Nanobody variants against ribonuclease VapC

The target was ribonuclease VapC, a member of a family of RNA-cleaving toxins from toxin–antitoxin systems. The site comprised several helical segments, the adjoining loops and a little strand, and it mixed hydrophobic and charged side chains.

Target sequence: MRALLDVNVLIALLDAAHIHHRAAHHWLAQQSDGWATCPITVNGCLRILSQPGYPGALPIADIAGRLTDATDSRSHAFWPDSLDLLHNNSLDWTKVIGHRQITDVYLLALAVDHDGCFATFDRRIQHKVLHSAREEHLIMIPGR

Starting nanobody (VHH): EVQLVESGGGLVQAGGSLRLSCVASGIKLSNRMLAWYRQPPGNERDWVATIHYGQTGVADSVKGRFTVSRDNAKNTLYLQMNSLEPEDTATYYCWDMKDTIWGQGTLVTVSS

Predicted complex (target, then binder):
Amino acid sequence: MRALLDVNVLIALLDAAHIHHRAAHHWLAQQSDGWATCPITVNGCLRILSQPGYPGALPIADIAGRLTDATDSRSHAFWPDSLDLLHNNSLDWTKVIGHRQITDVYLLALAVDHDGCFATFDRRIQHKVLHSAREEHLIMIPGR
Amino acid sequence: EVQLVESGGGLVQAGGSLRLSCVASGIKLSNRMLAWYRQPPGNERDWVATIHYGQTGVADSVKGRFTVSRDNAKNTLYLQMNSLEPEDTATYYCWDMKDTIWGQGTLVTVSS
């Protein structure tokens, strides 16, 4: 399955000095189906890497150029925002307990809609929040 | 067609040095995230070093001994390996994140 990469995975991949760079890079190098981004993950990556407090922060234009270069390939797919969670019959809102889970629920739903998976370092949700999701649709990348 | 071709491997005595090269065709290496991996005999491939623009990272096991660099004019990625140890014996591969492409590998054998 093509993997929609969470913001934390994208950051780790693009920053060779990141504590999780090896884990993200090694995991992606083992995948045969490529990777994906969406507006939320692109925007999130740009915002975090450009923050003045980020170690080795770069100007926004430089980060955007790096992301443009990385995503201009056959290994990459862009998945536009196509879902309305408020009118999604597969979503069980009773299983969404914390506010920090909301974005991950959307990203999982988007990945499932594309027959892909959602890959993250930080498992905040279970796949059972969506009736259409299975265990293989939510991948936790080992931090090491 | 995009291709990555490694060279510069060989037999070297412990404490010696080698420089590996990875020449690309069909793409420009400038601005890409490129990595070296190695596969010791009977083991899985493991990350060695990454270069992205001017930023580099190296695995803890080779820190201070291995240096990754890029020559954009020659479209070539390098791995300078110093103070080689028998544990560095492996097939070394270059990898391009953007197109998820592997080279064919070059064998490095470090004898005691």

Residues were numbered sequentially along each chain, without an antibody numbering scheme, and all replacements were in the binder. Every complex was modelled, so both structures and binding outcomes were predictions rather than measurements. Each variant was built on and compared with the incumbent, the best design up to then.

1. p.Asn31Tyr/p.Gly57Glu/p.Asp99Ser altered a peripheral residue in each CDR. Asn31 had grazed target Asp69, Gly57 target Ala16, and Asp99 the target's Ser73–Ser75 loop. The variant was far less likely to bind, by the model, and was dropped. It had no reliable pose, so neither the contacts nor any single replacement could explain the loss.

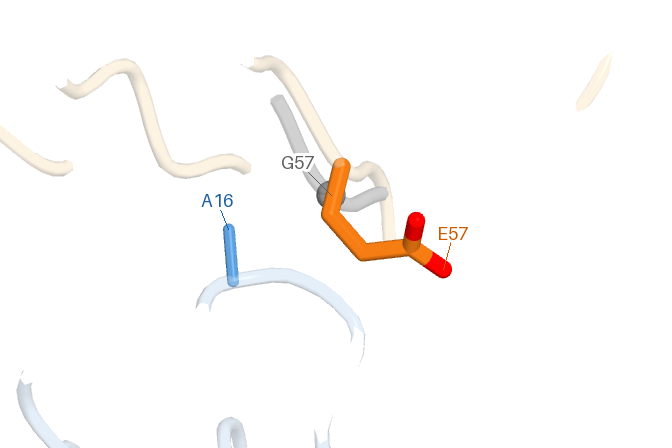
The p.Gly57Glu replacement near target Ala16, with the old side chain gray, the new one orange and target residues blue. In every panel, a dashed line is a polar contact in that particular model; the text follows the consensus of the predictions, so the two can differ.

2. p.Trp95Met changed a CDR3 residue that had rested against target His25, Leu28 and Ala29. It was predicted to weaken binding greatly and was discarded. The model could not place the binder with confidence. A thin, flexible methionine probably could not substitute for the broad, rigid indole on this helix face.

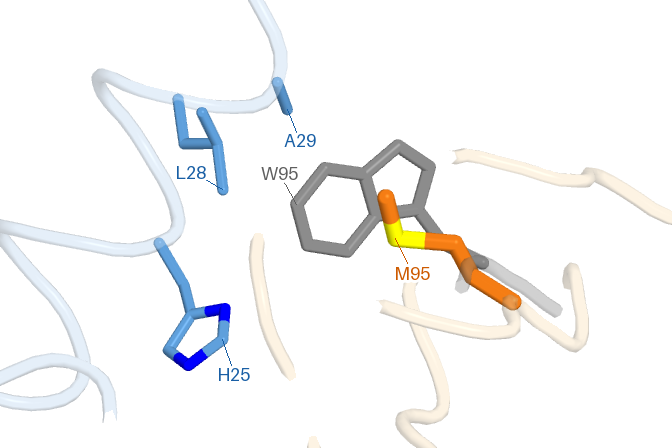
The p.Trp95Met replacement with target His25, Leu28 and Ala29.

3. p.Lys98His replaced a CDR3 lysine that had formed a salt bridge with target Asp72 and also contacted Asp69, Ala70 and Ser73. Predicted binding was essentially unchanged, and the starting design stayed. Histidine gave up the salt bridge but kept hydrogen bonds to the Asp69 backbone and Ser73, suggesting that the positive charge was dispensable.

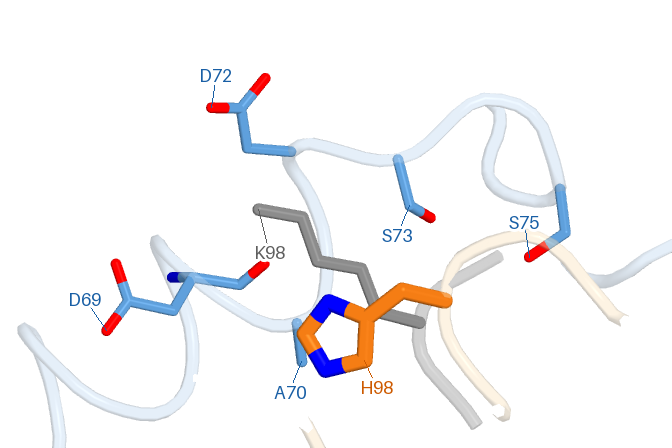
The p.Lys98His replacement with target Asp69, Ala70, Asp72, Ser73 and Ser75.

4. p.His52Ile/p.Tyr53Gln/p.Lys98His combined that replacement with two in CDR2. His52 had hydrogen-bonded to the target's Leu14 backbone and Tyr53 to its Asp69, and both had leaned on its Arg66. The modelled interaction got stronger, and this variant became the incumbent. Ile52 packed against target Leu14 and Arg66, Gln53 bonded to Arg66 and the Asp62 backbone, and His98 bonded to Asp72. Since His98 alone had been neutral, the CDR2 pair probably contributed, though neither member was isolated.

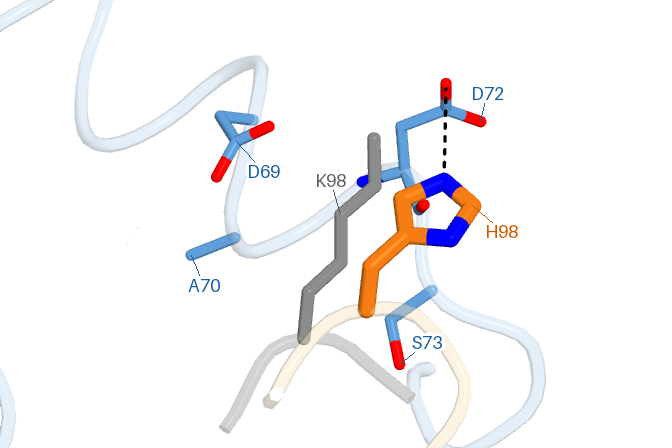
The p.Lys98His replacement with target Asp69, Ala70, Asp72 and Ser73.

5. In p.Asn31Trp/p.Arg32Lys/p.Gln53Phe, the outgoing CDR1 residues had touched target Asp69, Asn31 only faintly, while Gln53 had bonded to target Asp62 and Arg66. By the model, this variant was much less likely to bind, and it was rejected. The binder adopted a different pose, with Trp31 on target Asp69, Lys32 lacking a stable partner, and Phe53 among target Leu10, Leu13, Leu14, Trp35 and Ala70. That hydrophobic patch may have attracted the ring at the expense of the original arrangement.

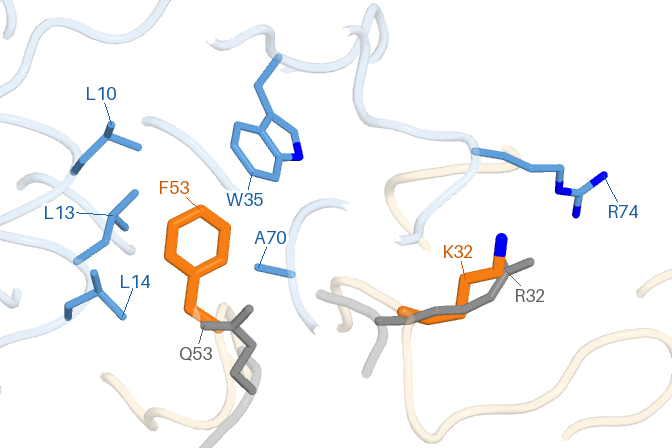
The p.Gln53Phe and p.Arg32Lys replacements with target Leu10, Leu13, Leu14, Trp35, Ala70 and Arg74, the old binder superimposed on the variant's pose.

6. p.Arg32His/p.Met33Ile/p.Gln53Phe again replaced Arg32 and Gln53, along with CDR1 Met33, which had lain against target His25. The modelled interaction got weaker, and the incumbent stood. His32 made no lasting contact, Ile33 only skimmed the target, and Phe53 lay on target Gly65 and Arg66 without glutamine's hydrogen bonds. Any of these losses could have been responsible.

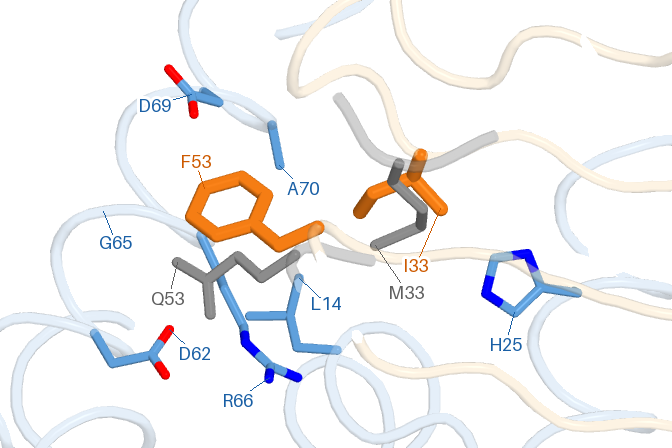
The p.Gln53Phe and p.Met33Ile replacements with target Leu14, His25, Asp62, Gly65, Arg66, Asp69 and Ala70.

7. p.Thr56Asp put a charge on a CDR2 position that had only brushed target Ala16. It was predicted to weaken binding and was not kept. Aspartate made the same marginal contact, which explained little, although binder Gln53 lost its side-chain contacts with target Asp62 and Arg66.

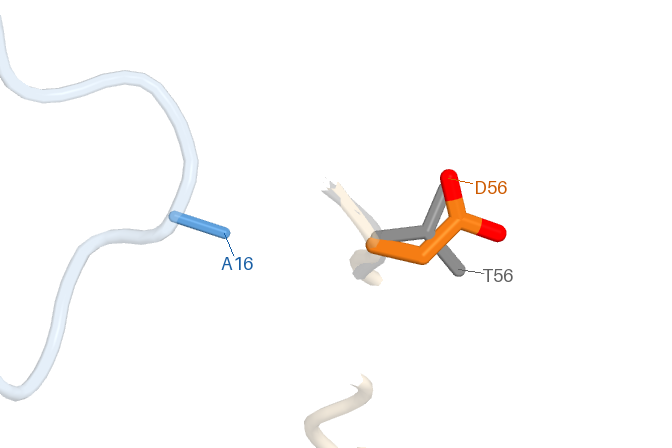
The p.Thr56Asp replacement beside target Ala16.

8. p.His98Asn exchanged a ring that had packed and hydrogen-bonded against target Asp72 and Ser73. The variant was about as likely to bind, by the model, so His98 remained. Asn98 bonded to the target's Asp69 backbone and used its own backbone to hold Ser73 and Ser75. Reliance on main-chain bonds might explain why lysine, histidine and asparagine performed alike.

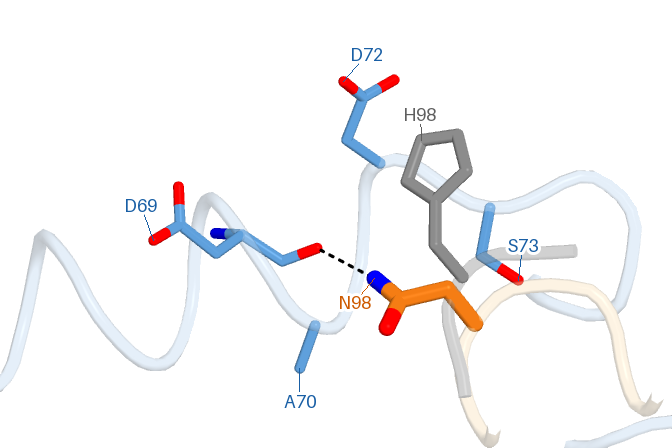
The p.His98Asn replacement with target Asp69, Ala70, Asp72 and Ser73.

9. p.Ile52Gln introduced an amide where isoleucine had packed against target Leu14 and Arg66. The modelled interaction weakened, and Ile52 was retained. Glutamine still touched Arg66 but traded packing on Leu14 for a bond to its backbone, much like the original histidine. Nonpolar contact seemed more useful here than that hydrogen bond.

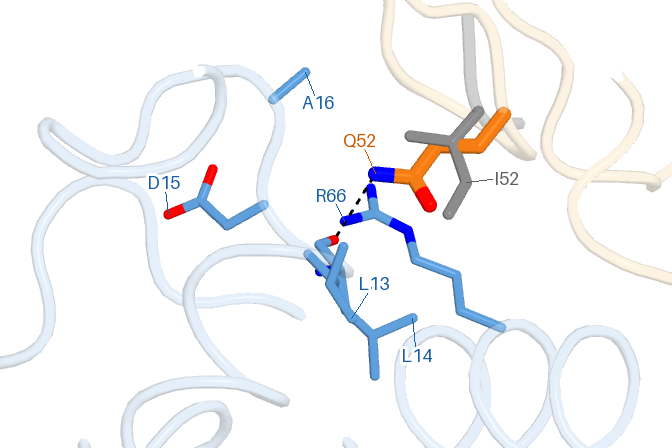
The p.Ile52Gln replacement with target Leu13, Leu14, Asp15, Ala16 and Arg66.

10. p.Thr100Met lengthened a CDR3 residue that had scarcely reached target Ser73 and Ser75. It was predicted to strengthen binding, and the variant became the incumbent. Methionine packed against target Gln31, Asp33 and Ser75, while binder Ile52 gained contact with target Ala16. The longer side chain probably covered surface that threonine had left open.

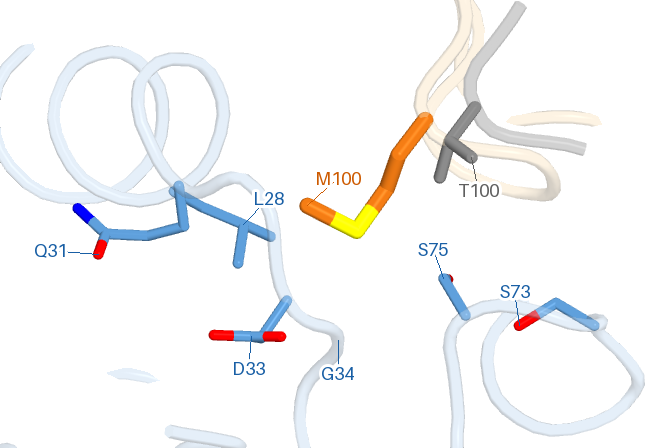
The p.Thr100Met replacement with target Leu28, Gln31, Asp33, Gly34, Ser73 and Ser75.

11. p.Ile52Leu/p.Thr56Ser/p.His98Asp changed the residue covering target Leu14, Ala16 and Arg66, the threonine near Ala16, and the histidine along the target's Asp72–Ser75 loop. This combination was less likely to bind, by the model, and was set aside. Leu52 lost Ala16, Ser56 stayed marginal, and Asp98 lost Asp72 and Arg74. Repulsion between binder Asp98 and the target's nearby aspartates was plausible but was not tested alone.

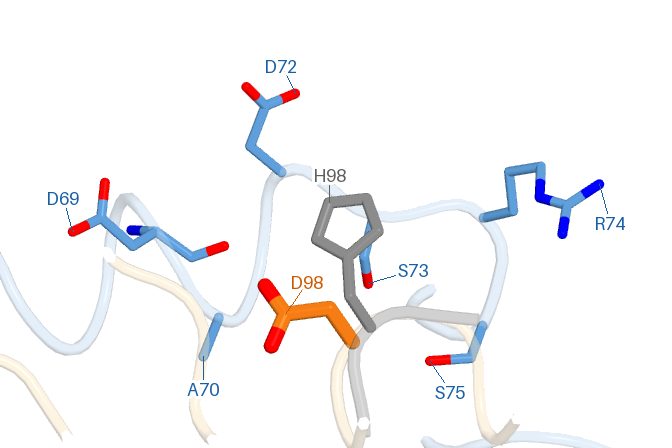
The p.His98Asp replacement with target Asp69, Ala70, Asp72, Ser73, Arg74 and Ser75.

12. p.Ile52Tyr placed an aromatic ring where isoleucine had spanned target Leu14, Ala16 and Arg66. Weaker binding was predicted, and the incumbent was unchanged. Tyrosine packed on Arg66 and bonded to its backbone but left Leu14 and Ala16, perhaps because the ring fitted poorly between them.

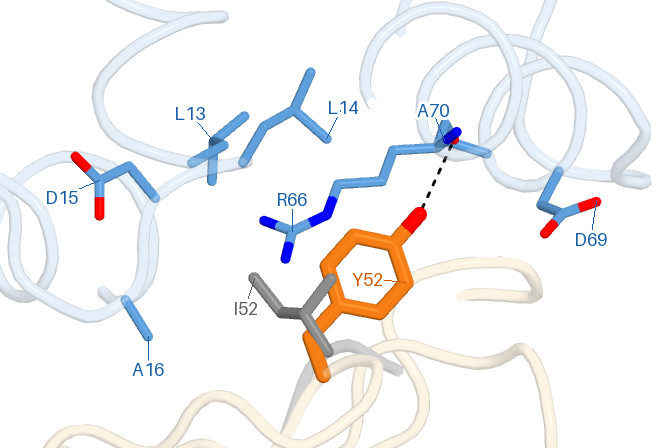
The p.Ile52Tyr replacement with target Leu13, Leu14, Asp15, Ala16, Arg66, Asp69 and Ala70.

13. p.Ala35Asp/p.Ile52Ala/p.Asp99Asn altered a CDR1 alanine just touching target His25, the same isoleucine, and an aspartate by then salt-bridged to target Arg74. The modelled interaction stayed about level, and the variant was not adopted. Asp35 hydrogen-bonded to target His25 as binder Tyr37 and Trp47 lost side-chain contacts with it. Ala52 and Asn99 made only faint contacts. The new bond may have offset the losses, or the lost contacts may have mattered little.

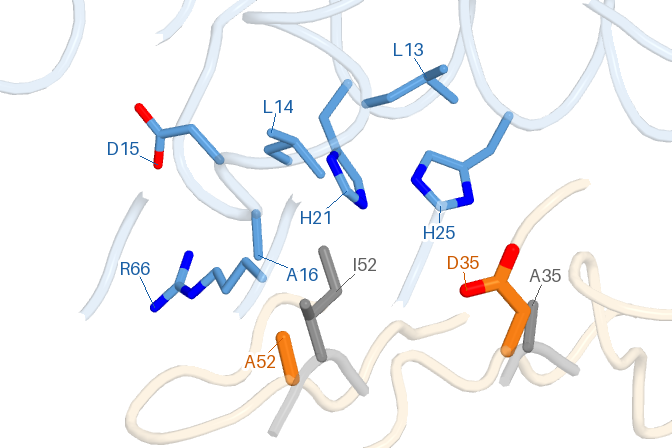
The p.Ile52Ala and p.Ala35Asp replacements with target Leu13, Leu14, Asp15, Ala16, His21, His25 and Arg66.

14. p.Ile52Met offered an unbranched side chain to isoleucine's partners, target Leu14, Ala16 and Arg66. No clear change in binding was predicted, so Ile52 stayed. Methionine kept all three and added target Asp15, consistent with a flexible hydrophobe serving equally well.

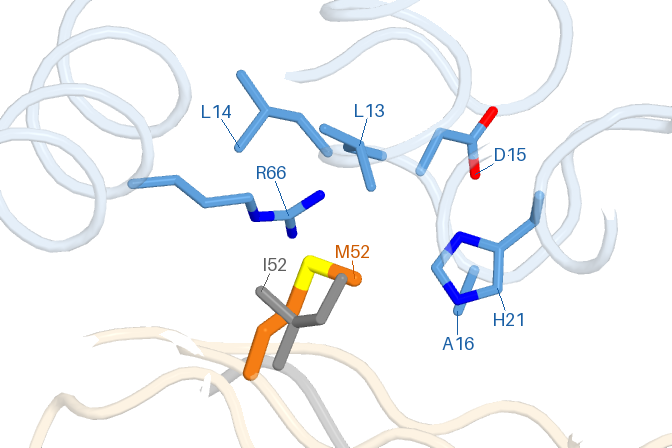
The p.Ile52Met replacement with target Leu13, Leu14, Asp15, Ala16, His21 and Arg66.

15. p.Asn31Leu replaced a CDR1 amide that in this incumbent rested on target Asp69. The model made the variant less likely to bind, and it was dropped. Leucine hardly reached Asp69, and a nonpolar side chain was probably a poor neighbour for that carboxylate.

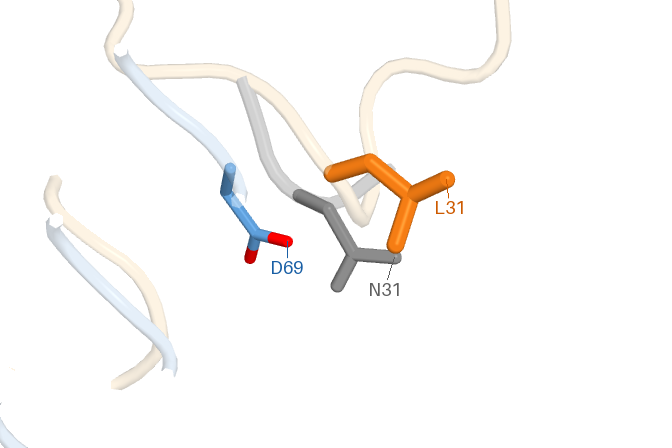
The p.Asn31Leu replacement beside target Asp69.

16. p.Ile52Leu/p.Thr56Leu/p.Met97Phe paired changes at the two CDR2 positions near target Ala16 with one in CDR3, where Met97 had packed against target Leu28 and Trp35. The modelled interaction got weaker, and none was carried forward. Phe97 kept those partners and added target Ala70, but Leu52 lost target Leu14 and Ala16, and Leu56 remained peripheral. The cost could therefore have come from CDR2 rather than from the ring.

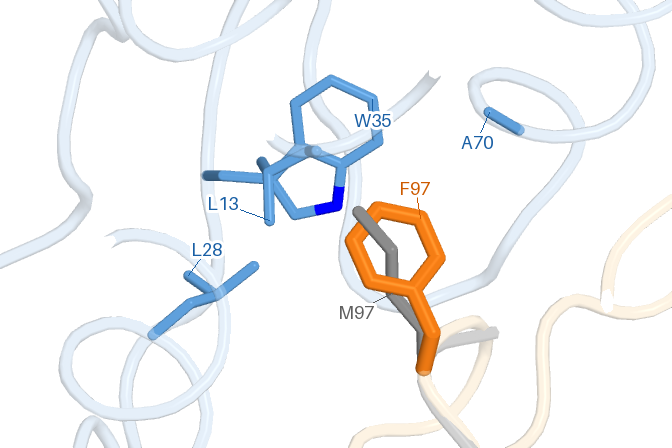
The p.Met97Phe replacement with target Leu13, Leu28, Trp35 and Ala70.

17. p.Met97Leu put a branched side chain in place of the methionine on target Leu28 and Trp35. It was predicted to strengthen binding and became the incumbent. Leucine kept Trp35 and the backbone bond to target Ser75, exchanging Leu28 for Ala70. Binder Arg32 gained a bond to the target's Asp72 backbone, and binder Met33 packed on target Leu13. The more compact side chain may have let the neighbouring loops settle closer.

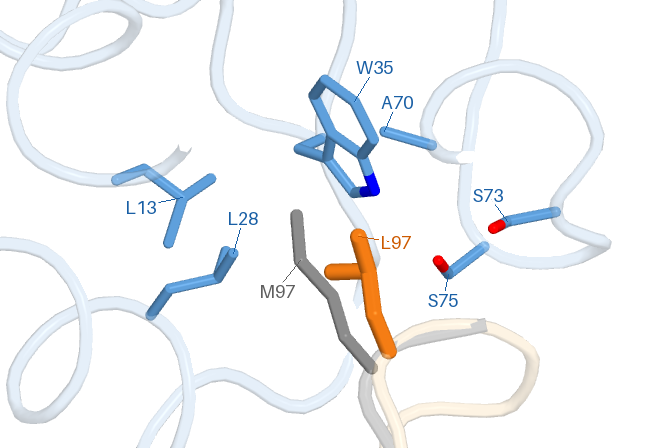
The p.Met97Leu replacement with target Leu13, Leu28, Trp35, Ala70, Ser73 and Ser75.

The best design overall was p.His52Ile/p.Tyr53Gln/p.Met97Leu/p.Lys98His/p.Thr100Met. It had a confidently modelled interface and was predicted to bind far more strongly than the starting nanobody.

Final sequence: EVQLVESGGGLVQAGGSLRLSCVASGIKLSNRMLAWYRQPPGNERDWVATIIQGQTGVADSVKGRFTVSRDNAKNTLYLQMNSLEPEDTATYYCWDLHDMIWGQGTLVTVSS

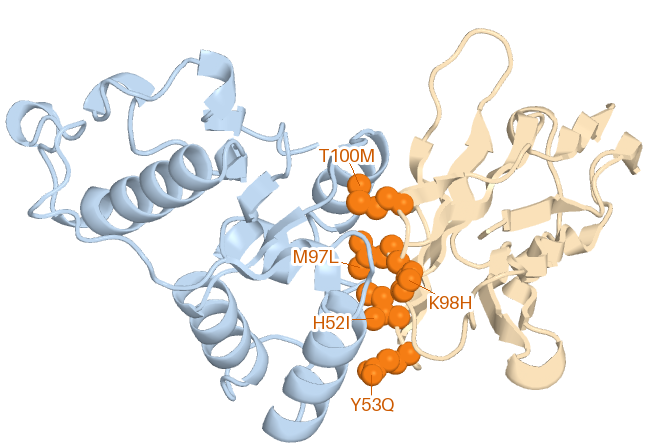
The whole final complex, with the target pale blue, the binder pale orange and side chains differing from the start as orange spheres.

The predictions favored hydrophobic packing from CDR3: Trp95 on target His25 and Ala29, Leu97 on target Trp35 and Ala70, and a long Met100 reaching target Leu28, Gln31, Gly34 and Ser75. In CDR2 they favored isoleucine or methionine at 52, over target Leu14, Ala16 and Arg66, beside a polar Gln53 facing target Arg66 and Asp69. Binder position 98 held the target's Ser73–Ser75 loop largely through its backbone and accepted histidine, lysine or asparagine. Framework Tyr37, Asp46 and Trp47, together with CDR2 Thr50 and Gln55, engaged the target's Asp15–Ala29 stretch but were never varied.

The single replacements to avoid, by the model, were methionine at binder position 95 above all, then glutamine or tyrosine at 52, leucine at 31 and aspartate at 56. Leucine at 52, phenylalanine at 53, aspartate at 98 and the loss of Arg32 appeared only in combinations with weaker predicted binding, so the case against each was less certain.